# Substitutions in a nanobody against a periplasmic fimbrial chaperone

The nanobody covered a patch of proline-rich loops, neighbouring strands and a short helical stretch on a periplasmic fimbrial chaperone from Enterobacterales. The target sequence may represent a single domain.

Target sequence: MKGTPEDVAGNLRWVETGNKLKVENPTPFYMNLASVTVGGKPITGLEYIPPFADKTLNMPGGTRGDIEWSIITDFGGESHPFHYVLK

Starting nanobody: QVKLEESGGGLVQAGRSLRLSCAASEHISSDTLMGWFRQAPGKERESVAVIYESIDAISYADSVKGRFTISRDNAKKTLYLQMNSLKPEDTAVYYCAARDFERDEGVSWGQGTQVTVSS

Predicted structure:
């Protein structure tokens, strides 16, 4: 049964604009970000993202690269990492 | 932007059932996130049930699990909420919502339909 945030956290969508990083949550679950890196650099100020919502995170200007993230699972631990290659 | 119209609300005794419908003005893709929210007087709007058909994922609020069922009929462009074993605590205005992140349009909301459950 597909019923946990970890099952679908790979469906988060990422958009870079200047020194902002937007994450969109197209899934039915609240996504509680545990870690986010862009090009290996950690992003601070992480938030949970409700269904239907997007959130904007700050990142230093000039930061580019692949995005890795993890979430806090329904069991309270950190998920395996998810990965997105920016074009 | 798609228009959404809720129907099926009303006054009902506790323990009974209602089925809410949400008619969409146009075809809704399987990649469109859809759901039901509710807002009781003096409370914030809360998620009730959400469906992402593209990956067969559904979530329910804990307070409605086992009692409510969300479903879509794509041929009729309609989202449903079957509400069984209704309780006075389910009294609220129920809203239908849709968002397609591939379109830059934000969340579409219906006008709401009142559900009142009497003891």
């Amino acid at each position: 049964m597909k019923g946990t945030p970890e099952d679908v956290a790979g469906n988060l969508r990422w958009v870079e604009t200047g020194n902002k990083l937007k994450v969109e949550n197209p899934t039915p679950f609240y996504m509680n970000l545990a870690s986010v890196t862009v090009g290996g650099k950690p992003i601070t100020g992480l938030e949970y993202i409700p269904p239907f919502a997007d959130k904007t995170l700050n990142m230093p200007g000039g930061t580019r690269g692949d995005i890795e993230w993890s979430i806090i699972t329904d069991f309270g631990g950190e998920s395996h990492p998810f990965h997105y290659v920016l074009k | 932007q798609v228009k959404l119209e809720e129907s099926g609300g009303g006054l009902v005794q506790a323990g009974r059932s209602l089925r809410l419908s949400c008619a969409a003005s146009e075809h809704i893709s399987s990649d469109t996130l859809m759901g039901w929210f509710r807002q009781a007087p003096g409370k914030e709007r809360e998620s009730v049930a959400v469906i992402y058909e593209s990956i067969d994922a559904i979530s329910y609020a804990d307070s409605v699990k086992g009692r409510f069922t969300i479903s879509r009929d794509n041929a009729k462009k309609t989202l449903y909420l079957q509400m069984n074993s209704l309780k006075p605590e389910d009294t609220a205005v129920y809203y239908c919502a849709a968002r397609d992140f591939e379109r830059d349009e934000g969340v579409s909301w219906g006008q709401g339909t009142q559900v009142t459950v009497s003891s």

All structures and effects were computed, by comparing predicted complexes, and none was measured. Residues are numbered sequentially along each chain, without an antibody scheme. Each mutant was made from, and compared with, the best design up to that point, called the reference.

## R to P at position 99

Binder R99, in CDR3, lay against target F52, hydrogen-bonded to its backbone and formed a salt bridge with target D54. With proline there, the nanobody was predicted to grip the target far worse. No reliable pose emerged, probably because proline offers neither the charge nor a hydrogen-bond donor.

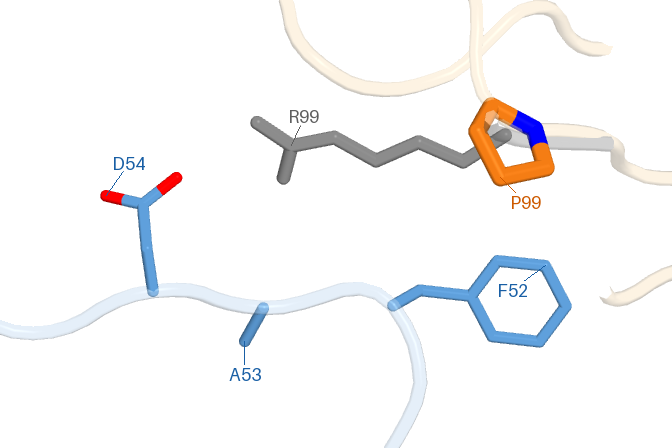
R to P at position 99, overlaid on the reference pose near target F52, A53 and D54, with the old side chain gray, the new one orange and target residues blue. Here and below, any dashes link polar atoms that lie close in one sampled model; some don't hold up in repeat predictions, and the text doesn't count them.

## F to G at position 101

Binder F101, in CDR3, contacted target E24, N25, P26, F52 and A53. Glycine was expected to weaken binding greatly. The complex became uncertain, consistent with losing a ring that spanned two target segments.

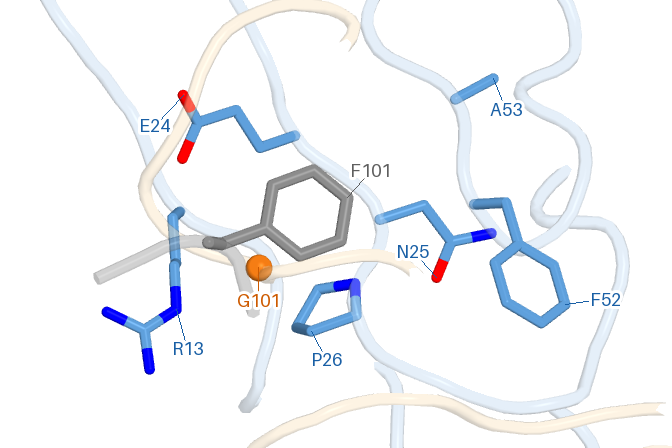
F to G at position 101, overlaid on the reference pose near target E24 to P26, F52 and A53.

## I to T at position 55

Binder I55, in CDR2, rested on target V8. Predicted binding was sharply diminished by threonine. The mutant could not be placed reliably, suggesting that a smaller, more polar side chain suited this hydrophobic contact poorly.

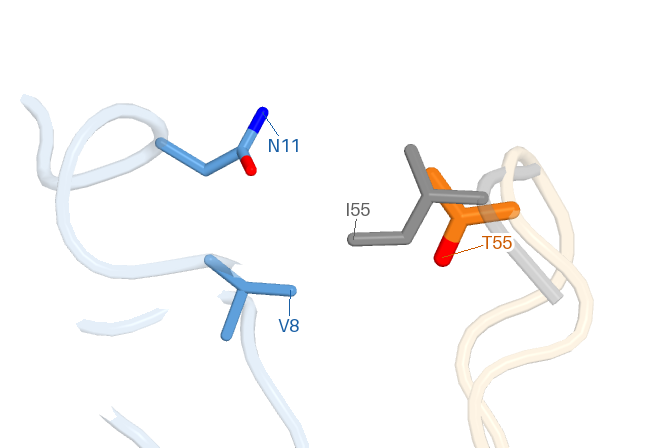
I to T at position 55, overlaid on the reference pose near target V8 and N11.

## T to V at position 32 and E to S at position 102

Binder T32, in CDR1, had no stable target contact, while E102, in CDR3, formed a salt bridge with target R13. The pair was a probable improvement in modelled binding and became the reference. V32 also lacked stable contact and S102 only grazed R13, but binder Y52 gained a hydrogen bond to that arginine. The salt bridge thus appeared dispensable, although neither substitution could be credited alone.

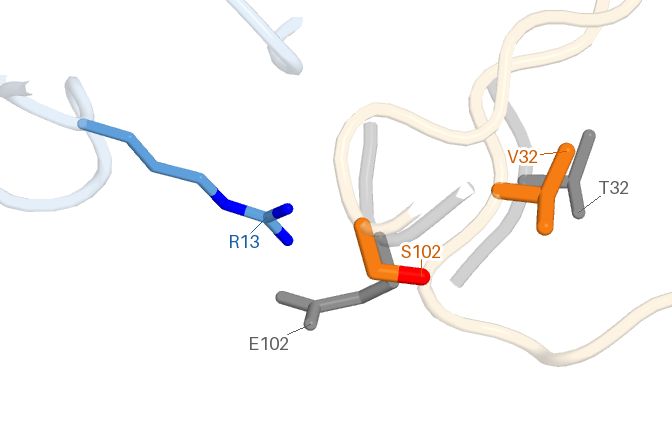
E to S at position 102 and T to V at position 32, with target R13.

## L to P at position 33

Binder L33, in CDR1, nestled among target P26, T27, P28, P51 and F52. Following substitution with proline, the target was predicted to be bound far worse than by the reference. No dependable pose remained. Proline probably filled this site poorly and may have distorted the backbone.

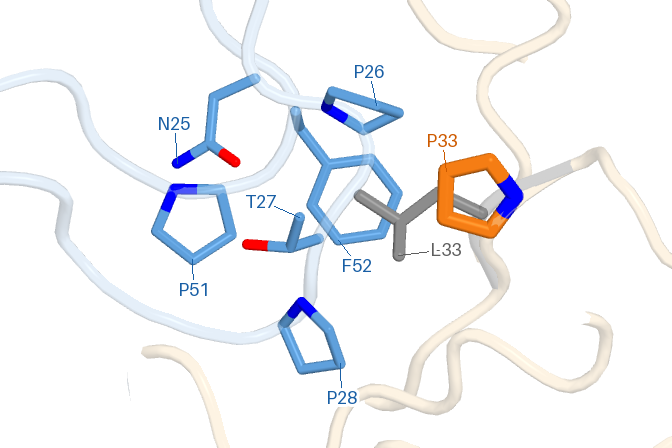
L to P at position 33, overlaid on the reference pose near target P26 to P28, P51 and F52.

## A to G at position 57

Binder A57, in CDR2, sat against target P28. The change to glycine seemed to hurt predicted binding. G57 hardly reached P28, and the contacts of binder Y52 with target R13 and binder I55 with target N11 were lost. The methyl group may have helped seat the whole loop.

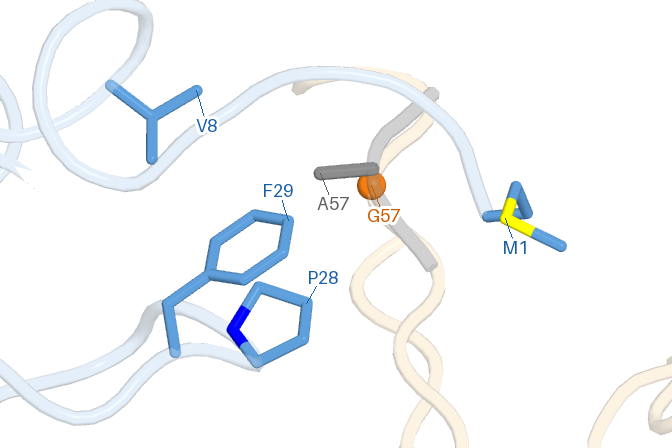
A to G at position 57, with target M1, V8, P28 and F29.

## G to T at position 35

Binder G35, in CDR1, made only glancing contact with target F52. With threonine, the modelled grip was far worse. The binding mode was unresolved, possibly because a side chain intruded on the space for the F52 ring.

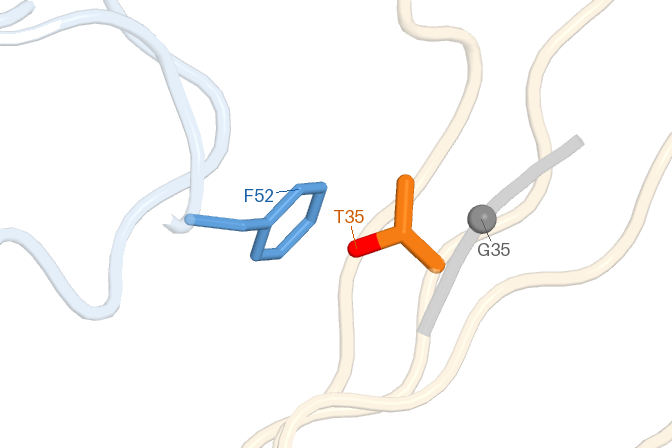
G to T at position 35, with target F52.

## L to A at position 33

Binder L33 bridged target P26 to P28 and the P51–F52 pair. Alanine was expected to weaken binding severely. No trustworthy pose was found, and a methyl group was probably too short to reach both segments.

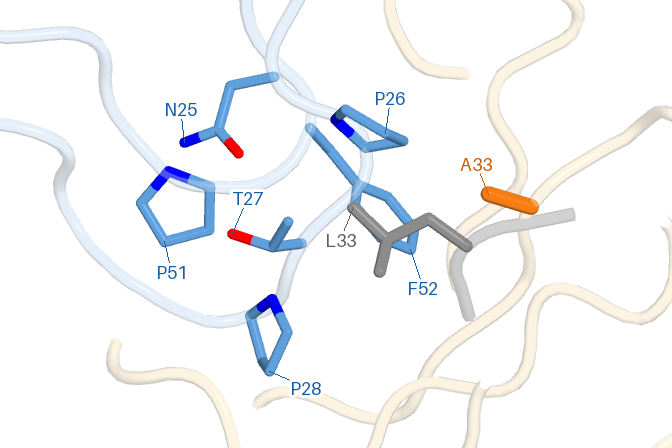
L to A at position 33, with target N25 to P28, P51 and F52.

## R to N at position 99

Binder R99 engaged both target F52 and D54. Computed binding was greatly diminished by asparagine. The placement was uncertain, suggesting that polarity could not replace arginine's reach and positive charge.

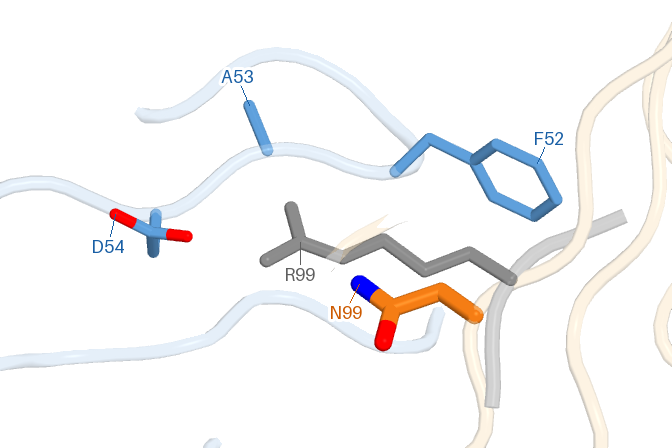
R to N at position 99, with target F52, A53 and D54.

## A to R at position 57 and S to A at position 59

Binder A57 touched target P28, while S59, also in CDR2, hydrogen-bonded to the P28 backbone and contacted P28 and F29. Together, the substitutions were a probable large impairment in modelled binding. No reliable complex formed. Crowding by arginine, loss of the serine hydroxyl, or both could have been responsible.

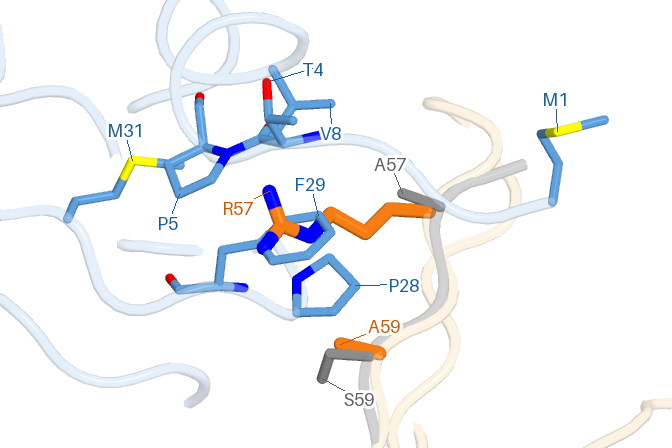
A to R at position 57 and S to A at position 59, overlaid on the reference pose near target residues including P28 and F29.

## L to D at position 33

Binder L33 lay against three target prolines, T27 and F52. Following substitution with aspartate, predicted binding fell far below that of the reference. The pose was indeterminate, plausibly because a short, charged side chain suited this largely nonpolar site poorly.

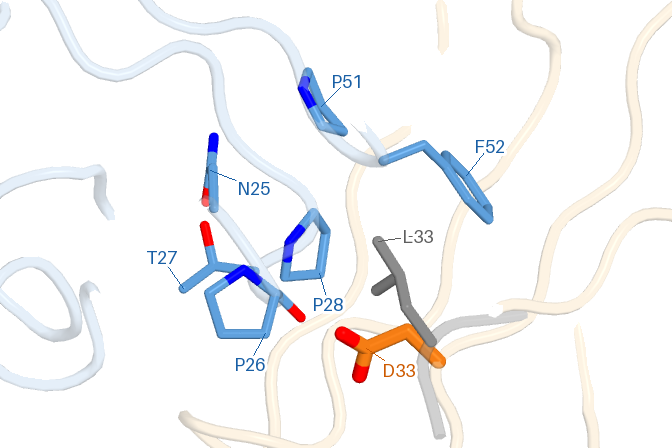
L to D at position 33, overlaid on the reference pose near target P26 to P28, P51 and F52.

## V to I at position 50

Binder V50, in CDR2, contacted target P28 and F52. The change to isoleucine seemed to help predicted binding and was carried into the reference. I50 kept both contacts and also reached target P51, so its extra carbon probably filled spare hydrophobic space.

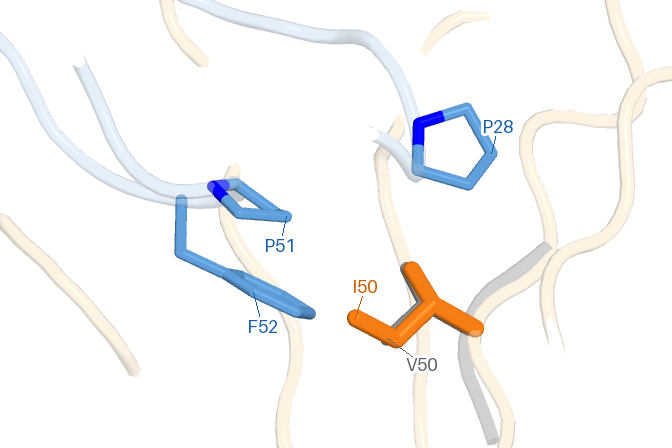
V to I at position 50, with target P28, P51 and F52.

## L to I at position 33

Binder L33 occupied the space between target P26 to P28 and P51–F52. With isoleucine, the nanobody was predicted to hold the target far worse. No firm pose was obtained. Because the two residues match in size and are both hydrophobic, the position of the branch probably mattered.

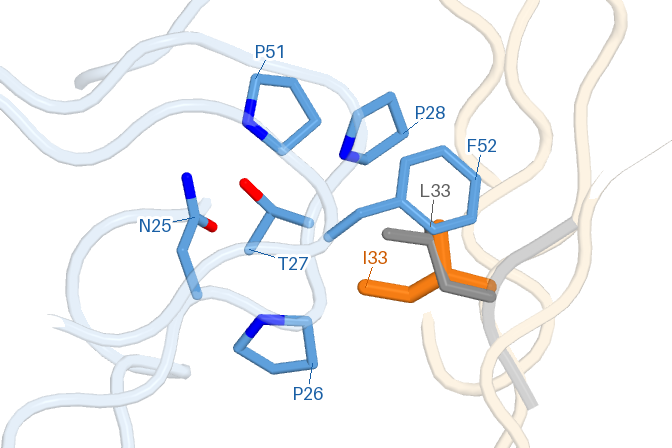
L to I at position 33, overlaid on the reference pose near target P26 to P28, P51 and F52.

## D to R at position 56

Binder D56, in CDR2, shared a backbone-to-backbone hydrogen bond with target K2. Arginine was expected to leave binding about unchanged and was not kept. R56 preserved the bond and added contact with target M1. A bond between backbones needs no particular side chain, which may explain why charge reversal was tolerated.

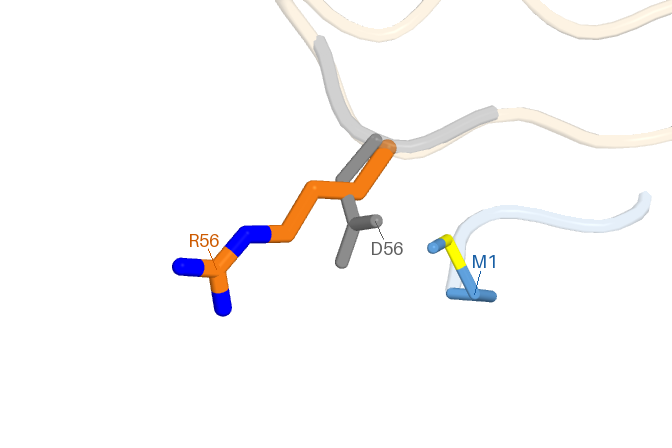
D to R at position 56, with target M1.

## L to M at position 33

Binder L33 touched target P26, T27, P28, P51 and F52. Modelled binding was strongly diminished by methionine. M33 retained all these contacts except P51, while binder F101 lost target A53 and binder I55 gained target T27. These modest shifts did not fully explain so large a drop, but all the variants here pointed to a need for leucine's shape.

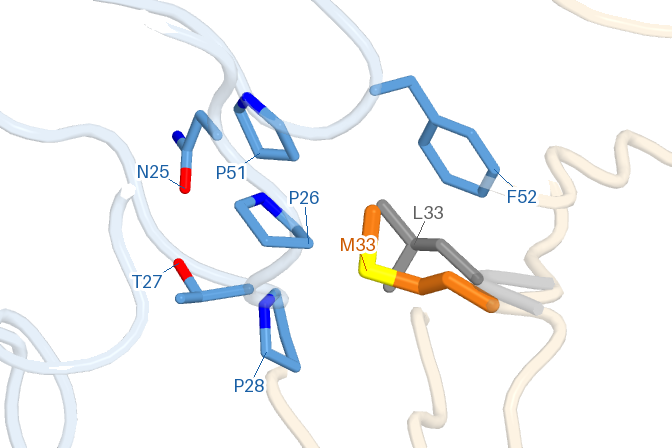
L to M at position 33, with target N25 to P28, P51 and F52.

## G to N at position 35 and R to E at position 99

Binder G35 skirted target F52, while R99 bonded to the F52 backbone and paired with target D54. The combination was a probable large impairment in computed binding. It yielded no credible pose. Glutamate could have repelled D54 and asparagine could have crowded F52, but their effects were not separated.

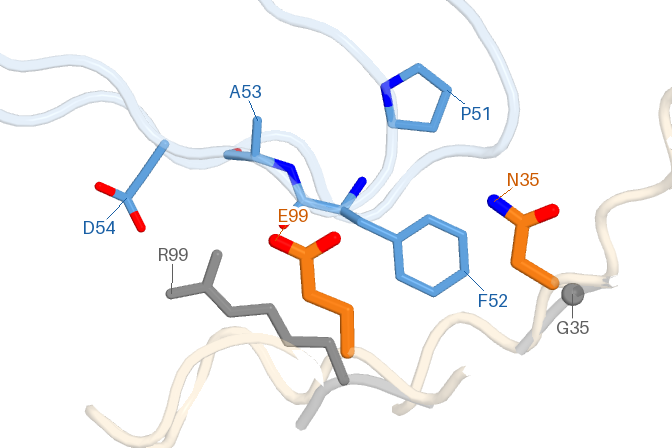
R to E at position 99 and G to N at position 35, overlaid on the reference pose near target P51 to D54.

## A to P at position 98

Binder A98, in CDR3, only brushed target F52. Following substitution with proline, the target was expected to be bound far worse than by the reference. The model settled on no clear pose. So slight a contact could not account for this, but proline may have distorted the backbone that positions binder R99 and F101.

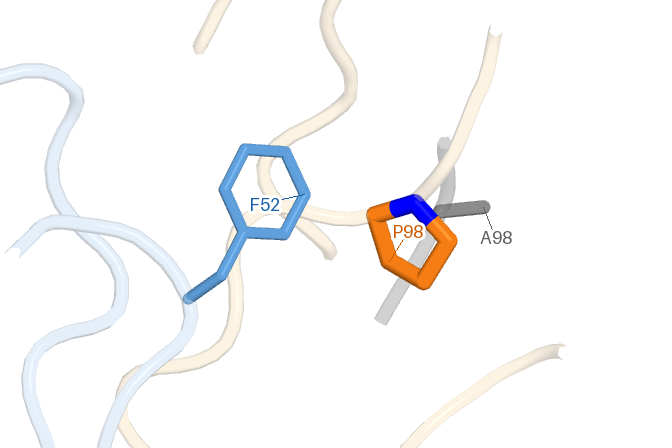
A to P at position 98, overlaid on the reference pose near target F52.

## Y to S at position 52

Binder Y52, in CDR2, hydrogen-bonded to target R13 and lay against target P26 and P28. The change to serine seemed to help predicted binding, and this mutant became the reference. S52 kept only the P28 contact, while binder I55 gained target P26 and T27. Removing the bulky ring may have let CDR2 settle closer.

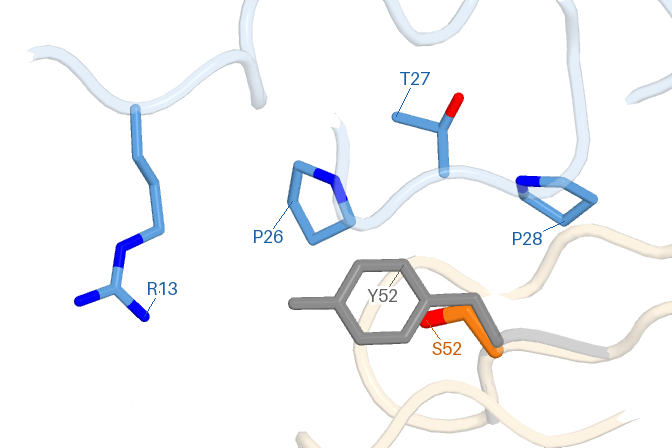
Y to S at position 52, with target R13, P26, T27 and P28.

## The resulting design

The best design carried T to V at position 32, V to I at position 50, Y to S at position 52 and E to S at position 102. It was predicted to bind far better than the starting nanobody, with a confidently modelled interface.

Final nanobody: QVKLEESGGGLVQAGRSLRLSCAASEHISSDVLMGWFRQAPGKERESVAIISESIDAISYADSVKGRFTISRDNAKKTLYLQMNSLKPEDTAVYYCAARDFSRDEGVSWGQGTQVTVSS

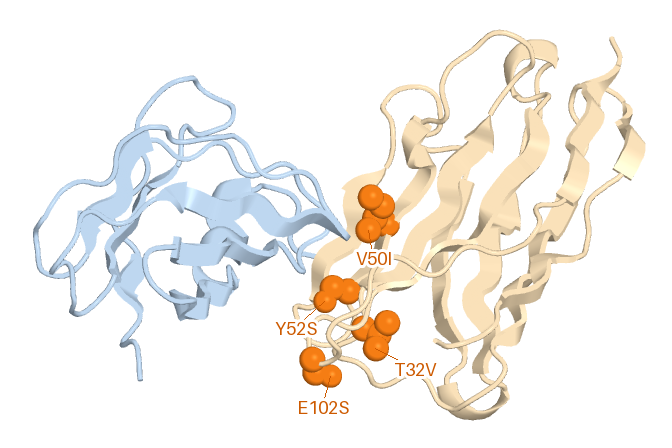
The final complex, with the target pale blue, the binder pale orange and side chains that differ from the start as orange spheres.

## What this target wants from a binder

The predictions favored close nonpolar packing around target P26 to P28, P51 and F52. On the binder, this meant leucine specifically at 33, isoleucine at 50 and the aromatic ring at 101, with F37, A97 and V107 also lining target F52. Arginine at 99 supplied the preferred long, positive partner for target D54 and the F52 backbone.

In CDR2, the models favored a small serine at 52, hydrophobic isoleucine at 55 and alanine over glycine at 57. Binder S59 kept its bond to the target P28 backbone, although it was never varied alone. Position 56 tolerated either charge, and polar bonds to target R13 were dispensable.

The predictions argued against replacing binder L33 even conservatively, shrinking F101, removing the positive charge at 99, adding a side chain at 35, or placing proline at 33, 98 or 99.